A tyrosine on one of the target's strands is the landmark of this site, with side chains from both helices of the binder gathered around it. The target is a glyoxalase/bleomycin resistance protein/dioxygenase from Sphingomonadaceae, and the binder is a 66-residue minibinder.

Target sequence: MTRPKLAAVKLQTSDLAACERFFGDVFGFEVTHRYGGAVGDAFAETVMALPGEDGLLLKFLQPSEGSANAMGATIQIRLDDVDKALKAGVAAGASVLMQPTSFLEAGVRMAVIRTGQDLEIELVQAV

Starting binder: MSEEERLKASVKELKKRKDKILKIINKMGDEDSEIKERLEDDVEHLNGAIADLFLMIVRVRQRNRQ

Here is the predicted structure of the unmutated complex.
Amino acid sequence: MTRPKLAAVKLQTSDLAACERFFGDVFGFEVTHRYGGAVGDAFAETVMALPGEDGLLLKFLQPSEGSANAMGATIQIRLDDVDKALKAGVAAGASVLMQPTSFLEAGVRMAVIRTGQDLEIELVQAV
Amino acid sequence: MSEEERLKASVKELKKRKDKILKIINKMGDEDSEIKERLEDDVEHLNGAIADLFLMIVRVRQRNRQ
Repeated sequence: MTRPKLAAVKLQTSDLAACERFFGDVFGFEVTHRYGGAVGDAFAETVMALPGEDGLLLKFLQPSEGSANAMGATIQIRLDDVDKALKAGVAAGASVLMQPTSFLEAGVRMAVIRTGQDLEIELVQAV
Repeated sequence: MSEEERLKASVKELKKRKDKILKIINKMGDEDSEIKERLEDDVEHLNGAIADLFLMIVRVRQRNRQ
């Protein structure tokens, strides 16, 4: 079984362009992908990474006006067994925000937990 | 369109992009390994974006039930 991987940090923002400029100009992050943001879309997302760094993504998420409240940071952990990790998380005091659910269109099974310290974690398993 | 319906439309759009890339990958031989690796990386990123959209949909549904 493979070791868990820190796959992404997700941040909500009201201004994607400002985040792109700040992280690009100050730290040298590069945009790898952009999704959404067309007229009528309910979201926009920019994915950034540092050149030469494997695997870890910084994702900026801008919700539409219908969901305008910013949320805090979310950590994505990729691992082999979401159901097992959820059980361990709950035993360690986490609450469950989303039970393990398969999204076959994305090739993943996911769960979402919140730790006793109010950290939000997305658990992601390739399926 | 509601927020949920707009998010689902985005899922459909990104799935179409993914399926097109997968068809290209399935026709490639070993001699195209550099281009194939880049396309596989794009598919991986598309899967991530679709997963992010599904999580947004779940959050919208939870919000609407309160």

All structures and binding effects here are model predictions, and experiments might show something different.

The tyrosine, target Y35, meets binder L14, H45, L46 and A49. Binder helix 1 also runs past target G40 to F43. On helix 2, D52 pairs with target K10 and K59, and R59 with target E120. Each candidate is made from the best design so far and compared with it.

## Candidate 1: I50M

Binder I50, on helix 2, rests against target A106. With methionine here, predicted affinity is higher, and the edit is kept. M50 touches target E105 as well as A106, probably because its unbranched chain reaches farther, although binder K15 loses its salt bridge to that glutamate.

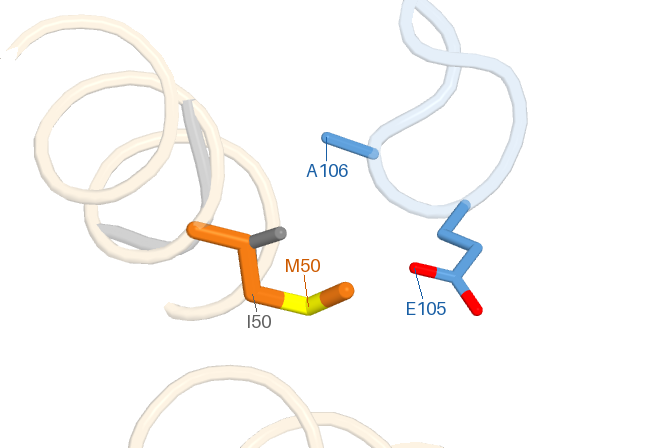
I50M beside target E105 and A106, with the old side chain gray, the new one orange and target residues blue. Each close-up shows one of several predicted models, with close polar atoms joined by dashes; a bond that most other predictions lack is treated as absent in the text.

## Candidate 2: R17Q/F54Q/M56L

Binder R17 grazes target Y35, F54 lies against target F103 and A106, and M56 against target F43 and L61. The candidate ranks lower and is dropped. Q54 retains only target F103, L56 shifts to target P63, and Q17 has no lasting partner. Reduced hydrophobic packing is a plausible cause, but no single edit can be blamed.

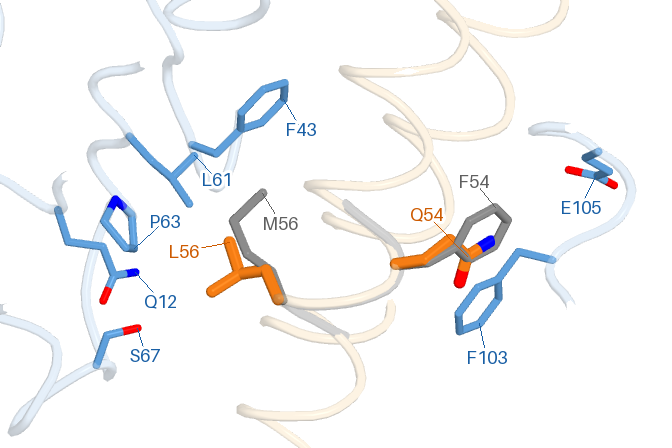
M56L and F54Q with target residues including F43, L61, P63 and F103.

## Candidate 3: F54L

This edit changes only the binder ring that meets target F103 and A106. Predicted affinity is about the same, so F54 stays. Leucine contacts target F103 and E105, suggesting that a hydrophobic side chain can serve here without being aromatic.

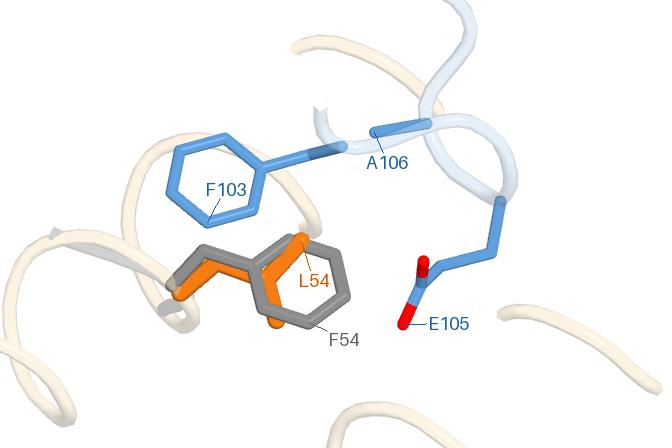
F54L near target F103, E105 and A106.

## Candidate 4: E13R

On helix 1, binder E13 sits close to another negative charge, target D41. Arginine scores below the best design so far and is not adopted. It does form a salt bridge with target D41, but binder R6 loses its packing with target A42, and binder L14 with target Y35. Those losses may outweigh the new charge pair.

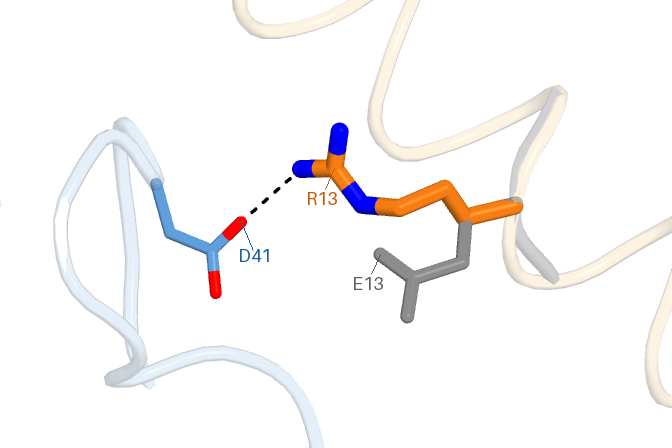
E13R next to target D41.

## Candidate 5: K15D/A49L/Q62I

Binder K15 touches target E105, A49 sits against target Y35, and Q62 hydrogen-bonds to the backbone of target L97. Together the edits are expected to reduce affinity, and none is kept. D15 and I62 hardly reach their partners, while L49 meets target Y35 and E45. The lost hydrogen bond, an acid placed near a glutamate, or extra bulk at position 49 could each contribute.

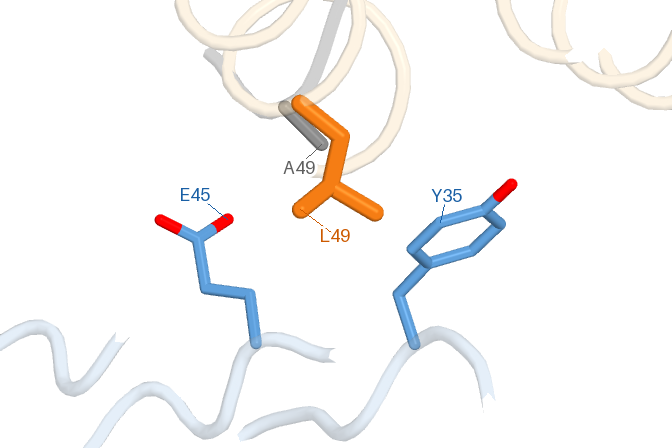
A49L with target Y35 and E45.

## Candidate 6: S10Q/E13R/Q62R

Binder S10 lies against target F43, E13 faces target D41, and Q62 bonds to the backbone of target L97. This combination ranks higher, and all three edits carry forward.

Q10 rests on target D41 and hydrogen-bonds to the backbone of target A42 and F43. R13 forms its salt bridge, and R62 only brushes target L97. Since E13R alone ranks lower, the gain seems to need at least one companion edit. The backbone bonds of the longer glutamine are the likeliest explanation, though S10Q is not tested alone.

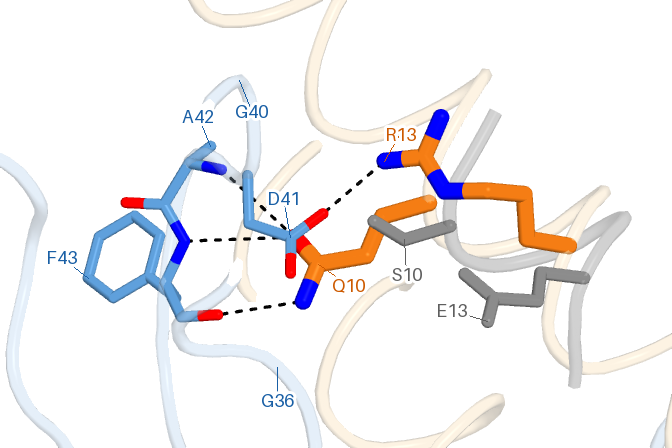
S10Q and E13R beside target G40, D41, A42 and F43.

## Candidate 7: E3D/R6Q/D41R

Binder E3 hydrogen-bonds to target S67, and R6 contacts target A42 and S64. The binder's own D41 just reaches target H33. The ranking is essentially unchanged, and the edits are left behind. D3 bonds to target N69 instead, Q6 makes only glancing contact, and R41 has no stable partner. The particular hydrogen bonds at the start of helix 1 appear replaceable.

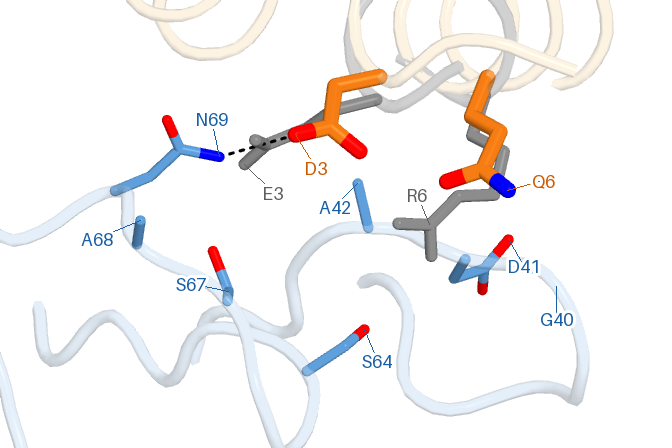
E3D and R6Q with target residues including A42, S64, S67 and N69.

## Candidate 8: D52K/R59M/V60I

Binder D52 bridges target K10 and K59 and hydrogen-bonds to target Q76. Binder R59 pairs with target E120, and both it and V60 touch target N69. Predicted affinity is far lower, and the candidate is discarded. The binder cannot be placed reliably, so its new contacts are unknown. A lysine facing two target lysines, together with removal of the arginine's charge, probably disrupts both salt-bridge sites.

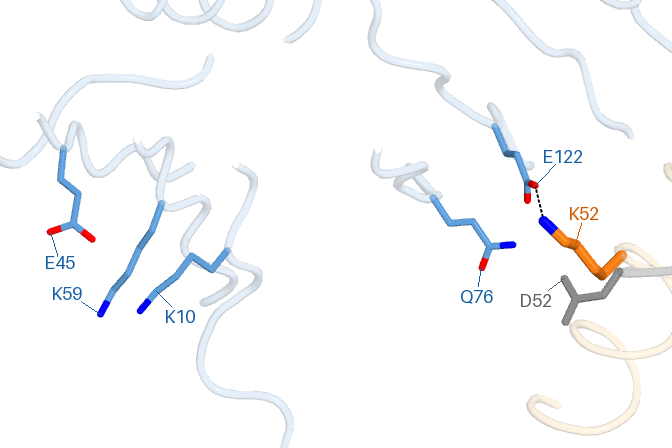
D52K with target K10, E45, K59, Q76 and E122.

## Candidate 9: R13Y/D41N/R59N

Binder R13 pairs with target D41, while binder D41 skims target H33. Binder R59 lies along target N69 and M71 and pairs with target E120. The candidate scores far below the best design so far and is rejected. Neither Y13 nor N59 holds a contact, and N41 remains marginal. Losing both salt bridges is the likely cost, though their shares cannot be separated.

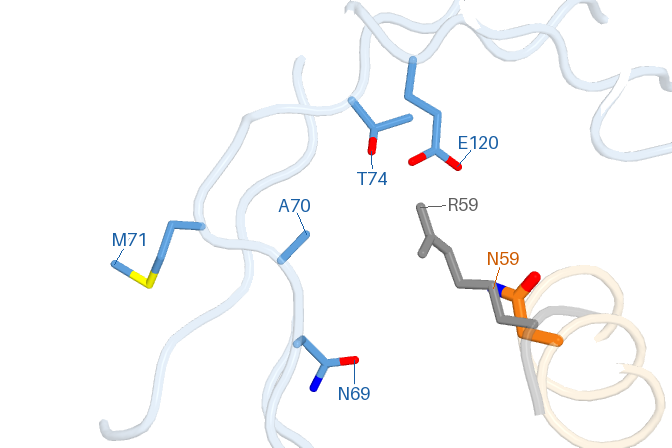
R59N near target N69, M71 and E120.

## Candidate 10: E3Y/R6Y/R63E

Binder E3 bonds to target S67, R6 contacts target A42 and S64, and R63 leans on target A68. These edits are expected to reduce affinity greatly and are not kept. Y3 now meets target A42, Y6 meets target D41, and E63 scarcely reaches target N69. Binder Q10 loses its packing and backbone bonds, suggesting that the bulky tyrosines displace it from the target loop.

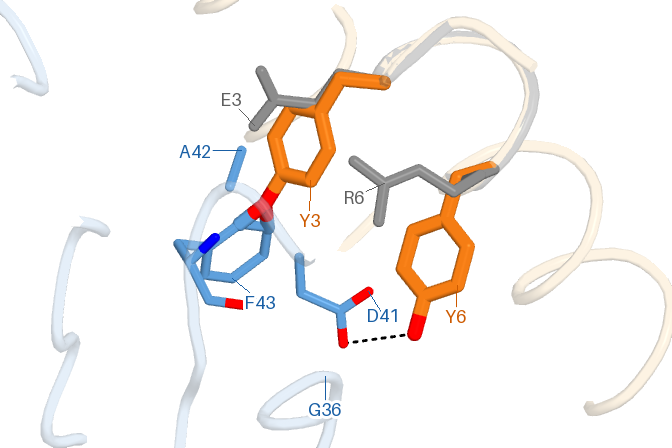
R6Y and E3Y near target D41, A42 and F43, with the old binder laid onto the new pose.

## Candidate 11: E34P

Binder E34, in helix 2, makes no sustained contact with the target. Proline ranks about level, and E34 stays. P34 has no partner either. Proline often disturbs helices, but this position seems to tolerate it.

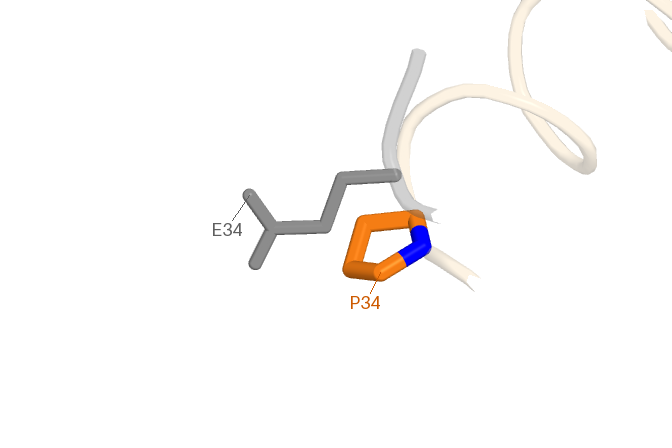
E34P, with no target residue close enough to draw.

## Candidate 12: E3P/Q10N/L55P

Binder E3 bonds to target S67, Q10 holds the backbone of target A42 and F43, and L55 nestles against target M98, M110 and E122. Predicted affinity is lower, so the edits are dropped. N10 preserves the backbone bonds, whereas P3 loses contact. P55 touches target M98, M110 and V112, but nearby binder D52 loses its salt bridge to target K10. A proline within the binding stretch of helix 2 may distort it, although the other edits could contribute.

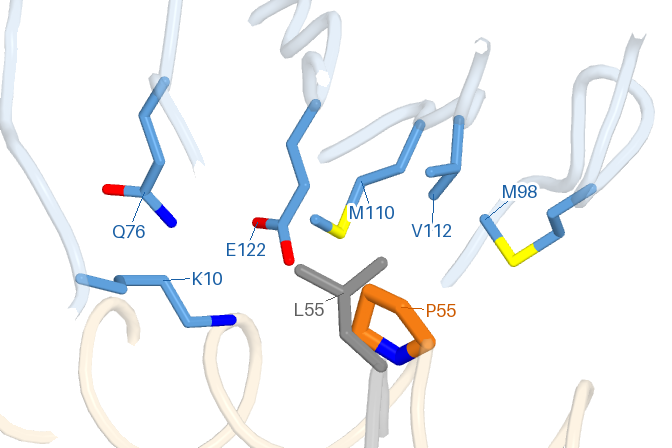
L55P with target residues including K10, M98, M110 and V112.

## Candidate 13: L14N/N26K/M56W

Binder L14 now only grazes target Y35, N26 has no regular partner, and M56 touches target F43. The candidate scores above the best design so far and replaces it. W56 spreads across target F43, P63, N69 and M71, while N14 and K26 gain no contacts. The broad indole ring is the probable source of the gain, though all three edits arrive together.

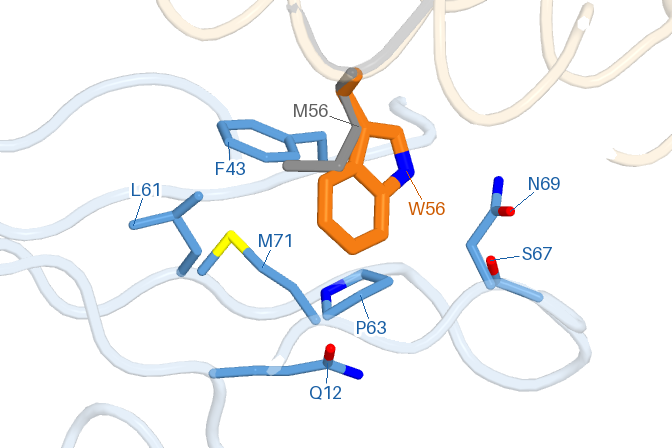
M56W among target residues including F43, P63, N69 and M71.

## Candidate 14: W56I

Binder W56 spans target F43, P63, N69 and M71. Isoleucine ranks lower, so tryptophan remains. I56 reaches only target F43. This single edit supports the inference that the patch favors a large, flat side chain over a compact, branched one.

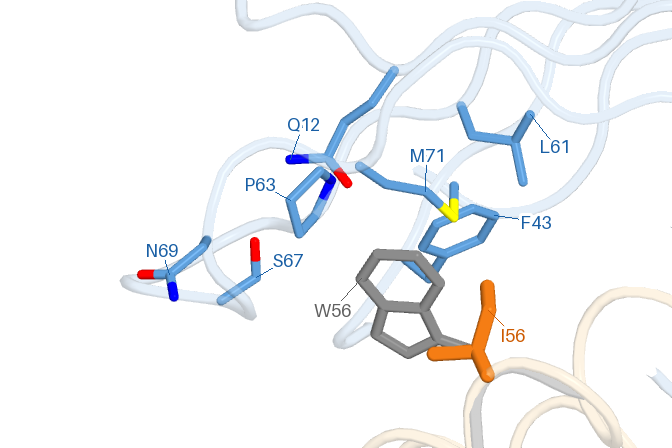
W56I with target residues including F43, P63, N69 and M71.

## Candidate 15: R6K

Binder R6 rests against target A42. Lysine leaves predicted affinity about where it was and is not adopted. It makes the same contact, perhaps because both side chains offer a long aliphatic stem.

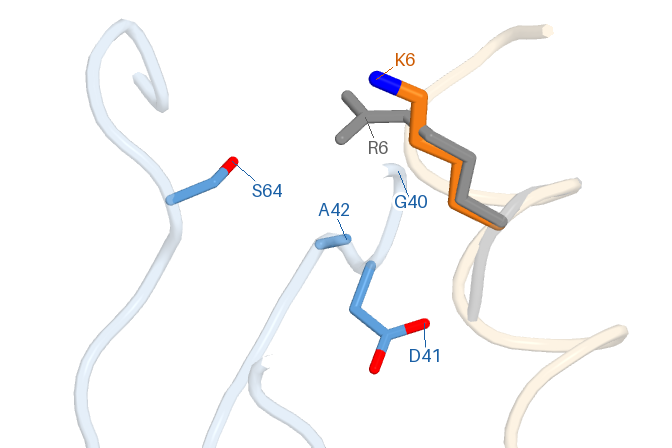
R6K beside target G40, D41, A42 and S64.

## Candidate 16: R6K/R17E/E37K

The edit to binder R6, beside target A42, now comes with charge reversals at binder R17 and E37, which both lack persistent contacts. The candidate scores on a par with the best design so far, which stands. K6 still touches target A42, and the reversed charges find no partners, which probably explains their lack of net effect.

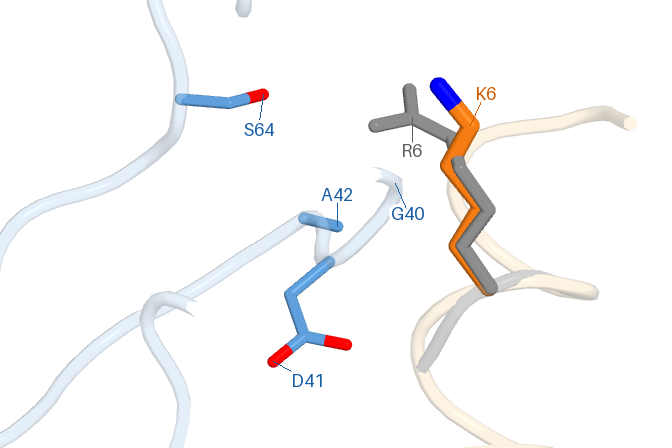
R6K in this combination, with target G40, D41, A42 and S64.

## Candidate 17: D52E/L55F/V58I

Binder D52 engages target K10, K59 and Q76, close to the acidic target E45 and E122. Binder L55 meets target M98, M110 and E122, and V58 also touches target M98. With all three enlarged, the candidate ranks far lower and is discarded.

E52 keeps the salt bridges, F55 adds target V112 and V124, and I58 stays on target M98. Binder L46 and A51 lose their packing with target Y35 and M110, respectively. Crowding is possible, but the contacts do not explain so large a drop.

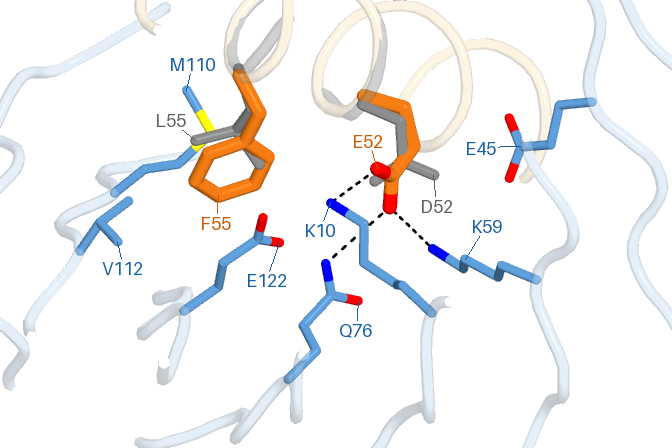
D52E and L55F with target residues including K10, K59, M110 and V112.

## What the target wants

The best design overall is candidate 13, which carries S10Q/E13R/L14N/N26K/I50M/M56W/Q62R. Its predicted affinity is far higher than that of the starting binder, and its interface is modelled with confidence.

Final binder: MSEEERLKAQVKRNKKRKDKILKIIKKMGDEDSEIKERLEDDVEHLNGAMADLFLWIVRVRRRNRQ

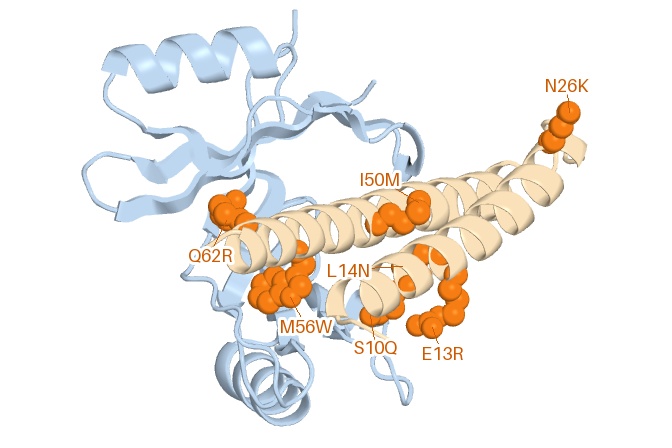
The whole final complex, with the target pale blue, the binder pale orange and side chains that differ from the start as orange spheres.

On binder helix 2, the predictions favor aspartate at 52, facing target K10 and K59, and arginine at 59, facing target E120. Every candidate that changes either ranks far lower, though always with other edits present. Around these charges they favor hydrophobic packing: methionine at 50 by target F103 and A106, phenylalanine or leucine at 54 by target F103, leucine at 55 by target M98 and M110, and a broad tryptophan at 56 across target F43, P63, N69 and M71. Binder H45, L46 and the small A49 hold target Y35.

On helix 1, the predictions favor an amide side chain at 10 that bonds to the backbone of target A42 and F43. Arginine at 13 pairs with target D41 in that setting, but ranks lower as a lone edit. Binder positions 3 and 6 accept modest changes, and positions with no contact appear tolerant.

The predictions argue against removing the helix 2 salt bridges, enlarging 52, 55 and 58 together, or shrinking 56 to isoleucine. Combined edits also cast doubt on proline at 55 and bulky rings at 3 and 6.